The binder in this study covers a largely helical face of an acyl carrier protein from Alphaproteobacteria. The surface mixes exposed hydrophobic side chains with charged ones and takes in both ends of the target chain. The binder is a 120-residue nanobody, numbered sequentially along its chain.

Target sequence: MAIADVNDILFKLSGIAAEHFGVAGLQLRESTTAADVPGWDSIAHIQLMLRVEEEFGIRFKTVEIGGVQNVGELARRVMDHLRQ

Starting nanobody: QVQLQESGGGSVQAGGSLRLSCVASGSNFRINTADWYRQAPGKQRELVAGIPSSGVANYGDFVKGRFTISRDNAKNTVYLQMDSLKPEDTAVYYCAAIVTRVNRRGSDYWGHGTQVTVSS

Here is the predicted structure of the unmutated complex.
């Protein structure tokens, strides 16, 4: 099968984030921002991005870590890295 | 090469239980995030459950506490315990995982599927 679509990535990200932020049942949507999730400050964001790199076996560019506007953008960058 | 192989499917009456297994085989690899999907005839594939390497599971809304995903990293195996089965759970169940090998990017692997049939 081919690489998963955006919704598959969102599901996987939701699991990672739920554990990371301690929010059971957290469901991320493309429009979700850090402001929507309790505990998503700048330190937690960096730690989350490192966890995402580990879980998908990818490496973000430095500008990608600090420049994500919403989870949809994050999901698409994960997909792009998996396709390279 | 890494291969995923599902087992444990079969036929069961409504209210029954099944335990699916997904064994990963190959050399020098690690299973990162792993998931179970299902697809019934005439329906779109849907996510059932996922478990990252940390072991904290998440589930599709329709599961409602009936299924449990778990993993045994020493055996390179991912499990789906399915309880309180309903006829609408009838589907082919697929194991999928992001797998990494030393100094390589993560790759998406899928099994061939195992049939689950739940009778009224």
């Amino acid at each position: 099968m081919a690489i998963a679509d955006v919704n598959d990535i969102l599901f996987k990200l939701s699991g990672i984030a739920a554990e990371h932020f301690g929010v059971a049942g957290l469901q991320l949507r493309e429009s979700t921002t850090a402001a929507d999730v309790p505990g998503w400050d700048s330190i937690a964001h960096i730690q989350l991005m490192l966890r995402v790199e580990e879980e998908f076996g990818i490496r973000f560019k430095t500008v990608e870590i600090g420049g994500v506007q919403n989870v949809g953008e994050l999901a698409r960058r994960v997909m792009d890295h998996l396709r390279q | 090469q890494v291969q995923l192989q599902e087992s444990g499917g079969g036929s069961v009456q409504a209210g029954g239980s099944l335990r699916l297994s997904c064994v990963a085989s190959g050399s020098n690899f690690r299973i990162n995030t792993a998931d179970w999907y299902r697809q019934a005839p005439g329906k779109q594939r849907e996510l059932v459950a996922g478990i990252p390497s940390s072991g904290v599971a998440n589930y599709g809304d329709f599961v409602k506490g009936r299924f449990t995903i778990s993993r045994d990293n020493a055996k390179n195996t991912v499990y789906l315990q399915m309880d309180s089965l309903k006829p609408e759970d009838t589907a082919v169940y697929y194991c999928a995982a992001i797998v990494t090998r030393v100094n390589r990017r993560g790759s998406d692997y899928w099994g061939h599927g195992t049939q689950v049939t739940v009778s009224s």

All structures and outcomes here are computed, so each verdict reflects a predicted interface and no measured affinity.

At the outset, the nanobody's CDR1 loop pairs Asp35 with target Lys12, CDR2 lies across target Phe11, Glu19 and Glu55, and CDR3 reaches target Phe56 and Leu82. Each candidate makes one or two swaps in the working design, the best nanobody so far, and is compared with it.

## Candidate 1: CDR2 positions 52 and 56

One would expect the Pro52Leu + Val56Ser variant to bind more tightly than the starting design. Pro52 only grazes target Ile16 and Glu55, whereas leucine rests against both and against Glu19. Position 56 touches target Glu19 before and after. Fuller hydrophobic packing at 52 is a plausible cause, although the swaps are not separated. Both are kept.

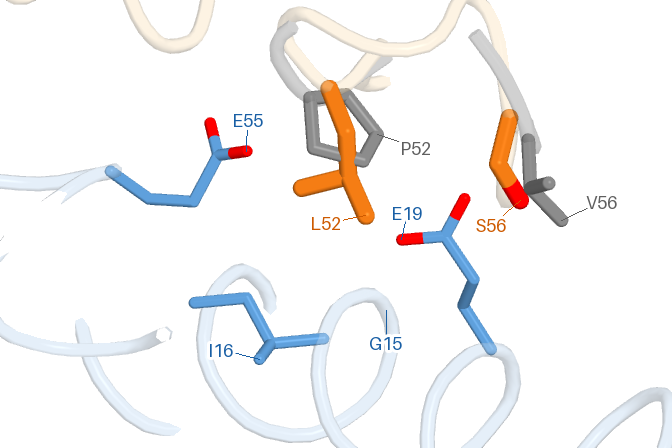
Pro52Leu + Val56Ser near target Gly15, Ile16, Glu19 and Glu55, with old side chains gray, new ones orange and target residues blue. These views use one predicted model apiece and draw its polar contacts as dashes; the text counts only contacts that most of the models share.

## Candidate 2: CDR2 position 58

Carrying Asn58Gln, the modelled complex appears more stable. Both amides hydrogen-bond to the backbone of target Phe11 and lie against Phe11 and Gly15. Elsewhere, binder Thr33 gains a hydrogen bond to target Lys12 and binder Ile98 reaches target Ile3, while a bond to target Gln27 disappears. The longer side chain may let the nanobody settle differently. Gln58 joins the working design.

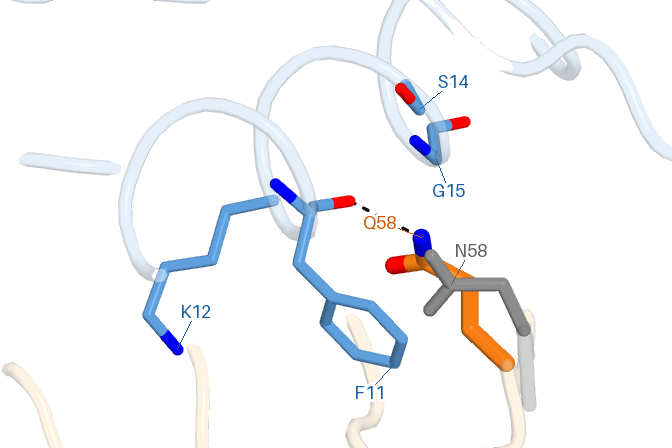
Asn58Gln beside target Phe11, Lys12, Ser14 and Gly15.

## Candidate 3: positions 33 and 108

For Thr33Phe + Asp108Leu, predicted affinity stays about level. In CDR1, phenylalanine exchanges threonine's hydrogen bond to target Lys12 for packing against Lys12, Glu55 and Phe56. In CDR3, leucine gives up aspartate's bond to the backbone of target Ala2 and touches Ile3. New packing may offset the lost bonds. Neither swap is kept.

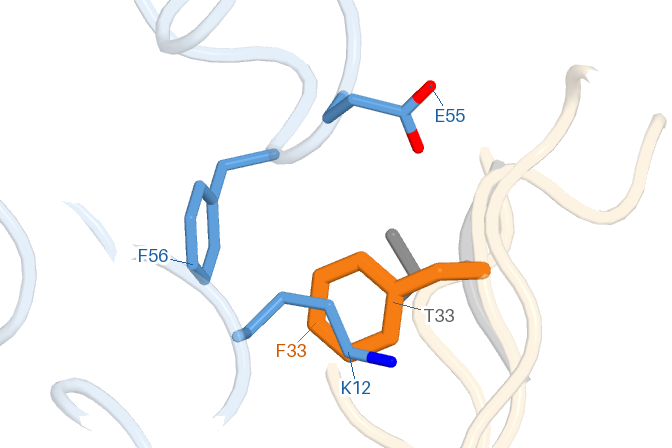
Thr33Phe among target Lys12, Glu55 and Phe56.

## Candidate 4: positions 33 and 108

One would expect Thr33Pro + Asp108Leu to bind far more weakly than the working design. Proline touches target Lys12 and Glu55 without a hydrogen bond, and Leu108 touches target Ala2 and Ile3. Only position 33 differs from candidate 3, so proline is the costlier choice. It lacks phenylalanine's reach to target Phe56 and may strain the loop. The pair is dropped.

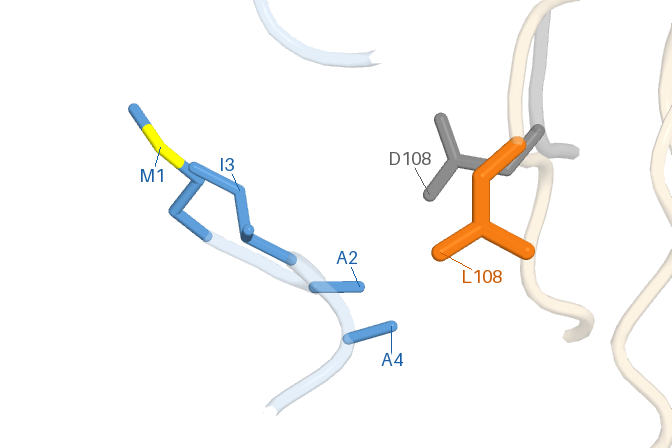
Asp108Leu beside target Met1, Ala2, Ile3 and Ala4.

## Candidate 5: CDR2 positions 50 and 53

With Gly50Met + Ser53Lys, the complex is predicted to be less stable. Methionine adds contact with target Phe11, Lys12 and Gly15. Lysine forms a salt bridge to target Glu54 but loses serine's side-chain bond to Glu55. Binder Thr33, Tyr37 and Gln58 also lose hydrogen bonds, suggesting that the added bulk displaces its neighbors. The working design stands.

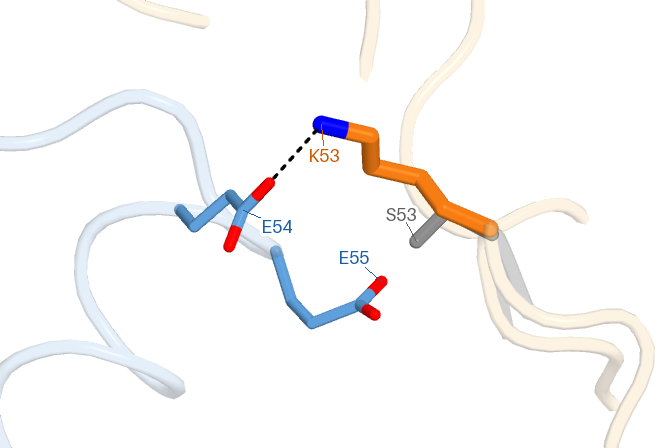
Ser53Lys next to target Glu54 and Glu55.

## Candidate 6: positions 33 and 98

For Thr33Ser + Ile98Met, computed affinity falls sharply. Serine retains the hydrogen bond to target Lys12, while methionine in CDR3 keeps target Phe56 and trades Ile3 for Leu82. These modest changes do not explain so large a loss. Both swaps are discarded.

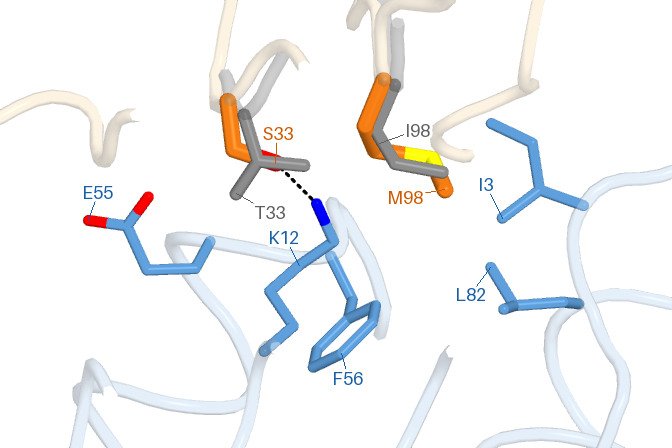
Thr33Ser + Ile98Met with target Ile3, Lys12, Glu55, Phe56 and Leu82.

## Candidate 7: CDR2 positions 52 and 54

The Leu52Ile + Ser54Tyr variant is expected to bind much more weakly. No reliable arrangement of the complex emerges. In the working design, Leu52 lies on target Ile16 and Glu55, and Ser54 hydrogen-bonds to target Glu19. Either altered branching or a bulky ring could disturb that fit. Neither is retained.

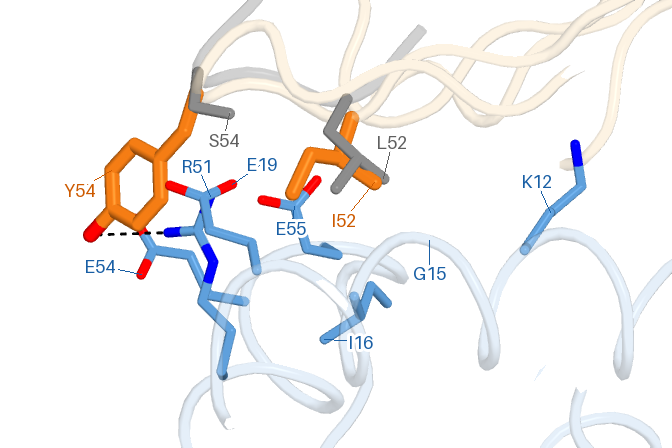
Leu52Ile + Ser54Tyr near target Ile16, Glu19, Arg51, Glu54 and Glu55.

## Candidate 8: CDR2 position 52

Carrying Leu52Arg, the modelled complex appears far less stable, and its geometry is uncertain. Despite the nearby target glutamates, a long, charged side chain probably fits poorly where leucine covers target Ile16. Leucine stays.

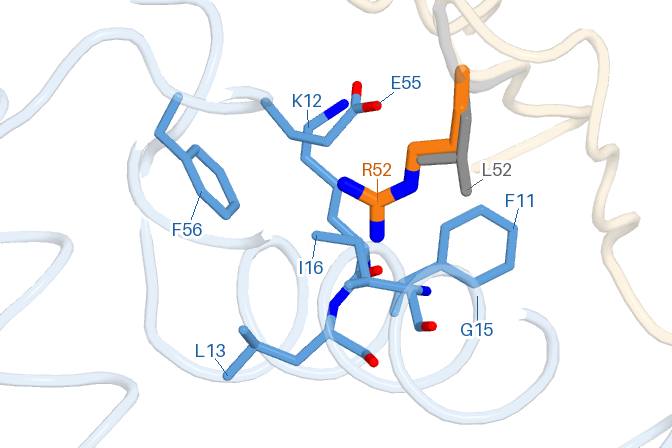
Leu52Arg, laid onto the earlier design's pose, near target Lys12, Gly15, Ile16 and Glu55.

## Candidate 9: CDR1 position 33

For Thr33Asp, predicted affinity drops steeply, and the nanobody cannot be placed with confidence. Aspartate might seem a natural partner for target Lys12, to which threonine hydrogen-bonds. However, target Glu55 and binder Asp35 are also close, so another negative charge may be repelled. Threonine remains.

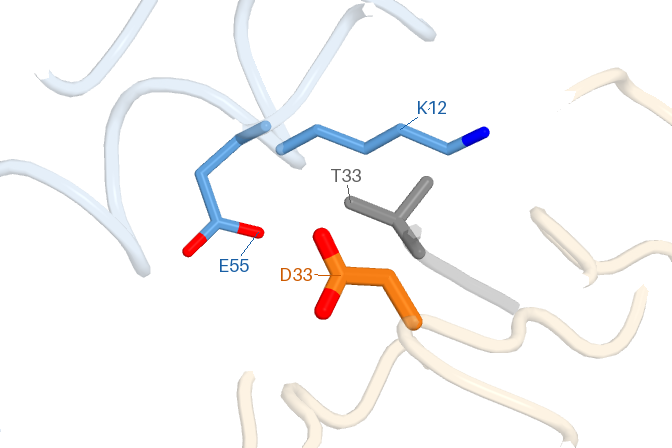
Thr33Asp beside target Lys12 and Glu55.

## Candidate 10: positions 52 and 104

One would expect Leu52Ile + Arg104Leu to bind more weakly. Isoleucine keeps target Ile16 but exchanges Glu55 for Glu19, and binder Gln58 shifts its hydrogen bond from the backbone of target Phe11 to that of Gly15. Position 104 in CDR3 makes no lasting contact in either form. Side-chain shape at 52 is therefore the likelier cause, though it is not isolated. The pair is set aside.

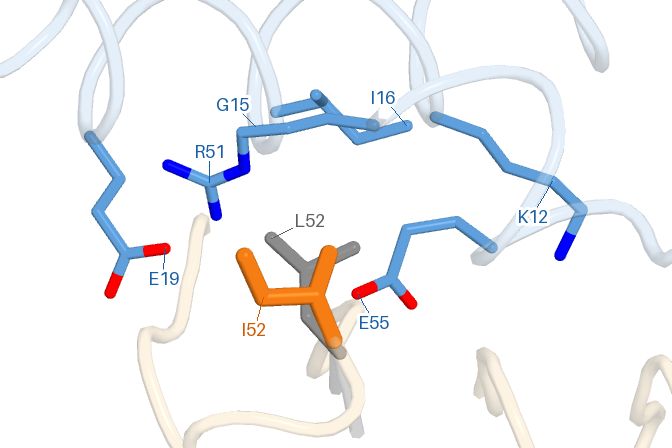
Leu52Ile near target Gly15, Ile16, Glu19 and Glu55.

## Candidate 11: CDR3 positions 98 and 105

With Ile98Tyr + Arg105Trp, the predicted complex is much less stable and has no dependable structure. Ile98 had nestled against target Ile3 and Phe56, while Arg105 only brushed target residues 57 to 59. One or both aromatic rings may be too large for this region. Neither is adopted.

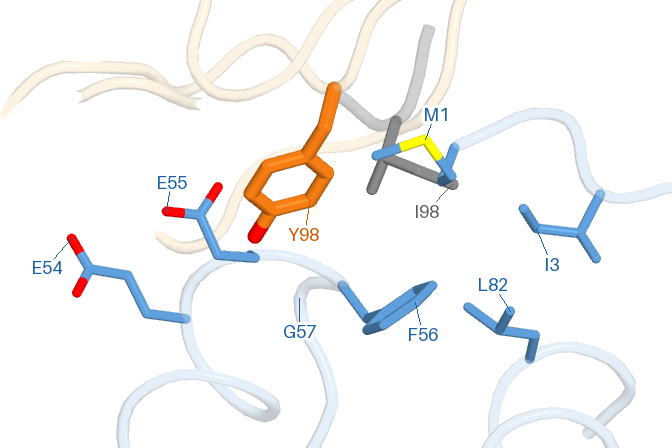
Ile98Tyr near target Met1, Ile3, Phe56 and Leu82.

## Candidate 12: CDR1 position 35

For Asp35Arg, computed affinity falls a long way, with no convincing binding geometry. The swap removes the salt bridge to target Lys12 and puts a positive charge beside that lysine, which probably accounts for the loss. Aspartate is retained.

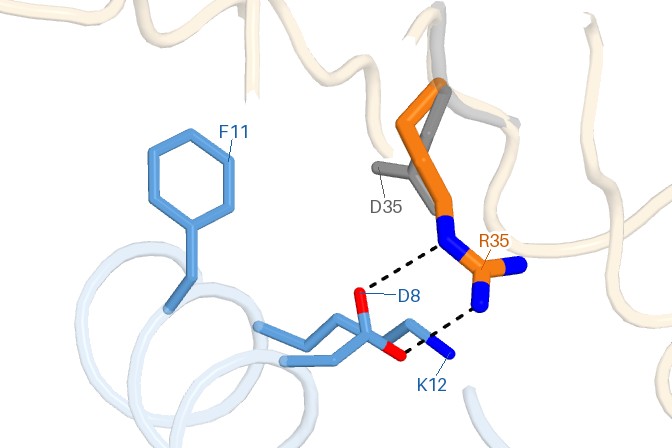
Asp35Arg near target Asp8, Phe11 and Lys12.

## Candidate 13: CDR3 position 109

One would expect Tyr109Phe to bind about as tightly as the working design. Tyrosine scarcely reaches target Ala2, and phenylalanine makes no persistent contact, so the hydroxyl seems to contribute little. The working design is unchanged.

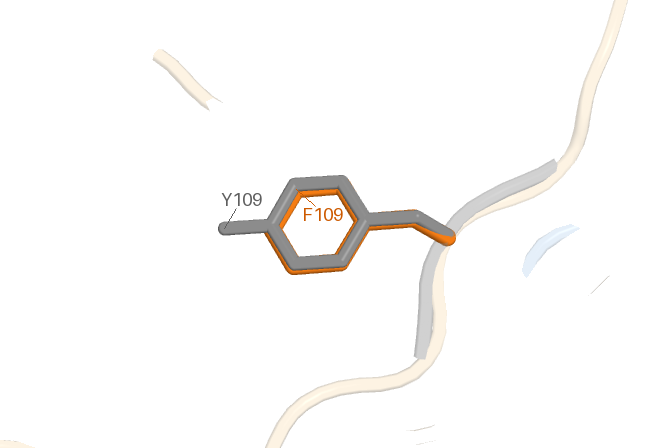
Tyr109Phe, with no target residue close enough to be drawn.

## Candidate 14: positions 56 and 107

Carrying Ser56Leu + Ser107Arg, the complex appears more stable in the model. In CDR2, leucine lies against target Glu19, which serine had hardly reached, and binder Leu52 gains contact with target Gly15. In CDR3, arginine just skims target Gln84, where serine had no steady partner. Packing against the glutamate's carbon chain may explain the gain, but the two effects are not separated. Both swaps go forward.

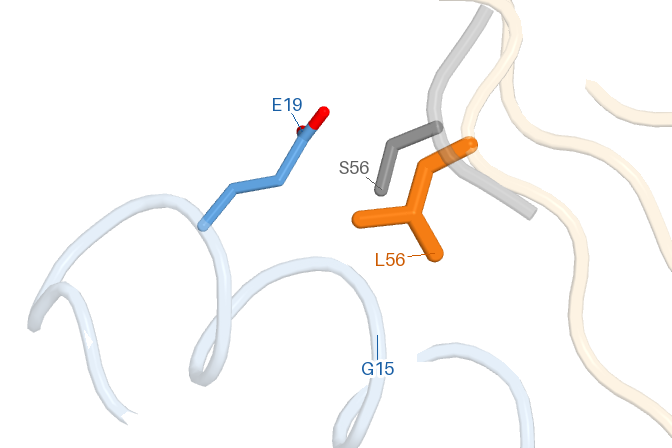
Ser56Leu beside target Gly15 and Glu19.

## Candidate 15: CDR2 positions 52 and 53

For Leu52Asn + Ser53Leu, predicted affinity falls markedly, and no trustworthy pose results. The pair puts a polar amide where leucine covered target Gly15 and Ile16, and removes the hydroxyl that bonded to target Glu55. Either mismatch could be responsible. Both swaps are rejected.

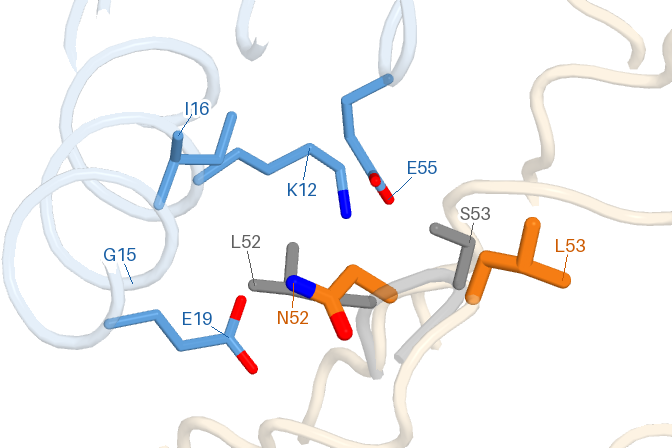
Leu52Asn + Ser53Leu, laid onto the earlier design's pose, near target Gly15, Ile16, Glu19 and Glu55.

## Candidate 16: positions 54 and 108

One would expect Ser54Arg + Asp108Glu to bind more tightly. Arginine replaces serine's hydrogen bond to target Glu19 with a salt bridge to Glu54, although it also lies against the like-charged target Arg51. Asp108 was by now only grazing the target's N-terminus, whereas the longer glutamate hydrogen-bonds to the backbones of Ala2 and Ile3. Binder Asp35 and Tyr37 also gain contact with target Met1. Added reach at either site could help, and both swaps enter the working design.

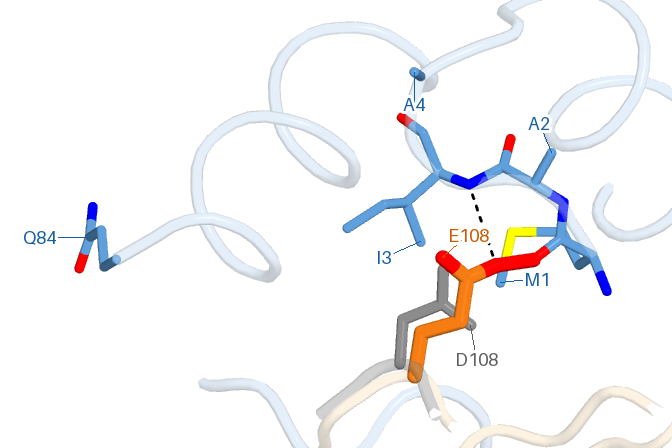
Asp108Glu near target Met1, Ala2, Ile3 and Ala4.

## Candidate 17: positions 52 and 108

With Leu52Gly + Glu108Gln, the modelled complex appears far less stable. Leucine had spanned target Lys12, Gly15, Ile16, Glu19 and Glu55, but glycine only brushes Glu55. Glutamine bonds to the backbone of target Ala4 instead of Ala2 and Ile3, and several CDR1 contacts vanish. An empty space at 52 and a looser hold on the N-terminus may both contribute. Neither swap is kept.

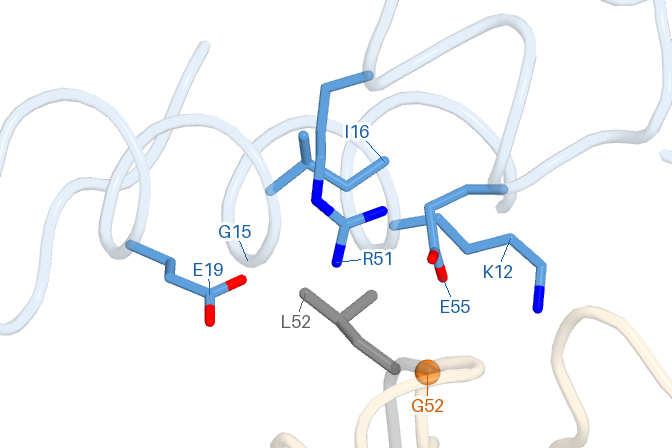
Leu52Gly near target Lys12, Gly15, Ile16, Glu19 and Glu55.

## What this target wants from a binder

The best design is candidate 16, which differs from the start by Pro52Leu + Ser54Arg + Val56Leu + Asn58Gln + Ser107Arg + Asp108Glu. It is predicted to bind far more tightly than the starting nanobody, and its interface is modelled with confidence.

Final nanobody: QVQLQESGGGSVQAGGSLRLSCVASGSNFRINTADWYRQAPGKQRELVAGILSRGLAQYGDFVKGRFTISRDNAKNTVYLQMDSLKPEDTAVYYCAAIVTRVNRRGREYWGHGTQVTVSS

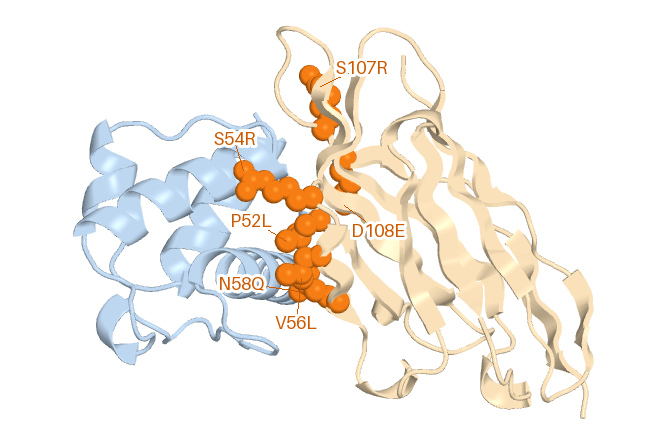
The final complex, with the target pale blue, the binder pale orange and side chains that differ from the start as orange spheres.

The predictions favor hydrophobic side chains of the right shape, surrounded by polar anchors. Leucine at binder position 52 covers the patch around target Gly15 and Ile16, and every candidate replacing it fares worse. Binder Ile98 covers target Phe56 and Leu82. Around them, the models favor an acid at 35 facing target Lys12, threonine at 33, serine at 53 for target Glu55, and glutamine at 58 for the backbone of target Phe11. Binder Leu56 against target Glu19, Arg54 against target Glu54 and Glu108 along the target's N-terminus also belong to favored candidates, though each arrives with a second swap.

The predictions argue against arginine at binder positions 35 or 52 and against aspartate or proline at 33. Added bulk at 50, 53, 98 and 105 is suspect, with evidence only from paired swaps. A nearby opposite charge on the target is not enough to justify a swap, since the new side chain must also suit the space and its other neighbors.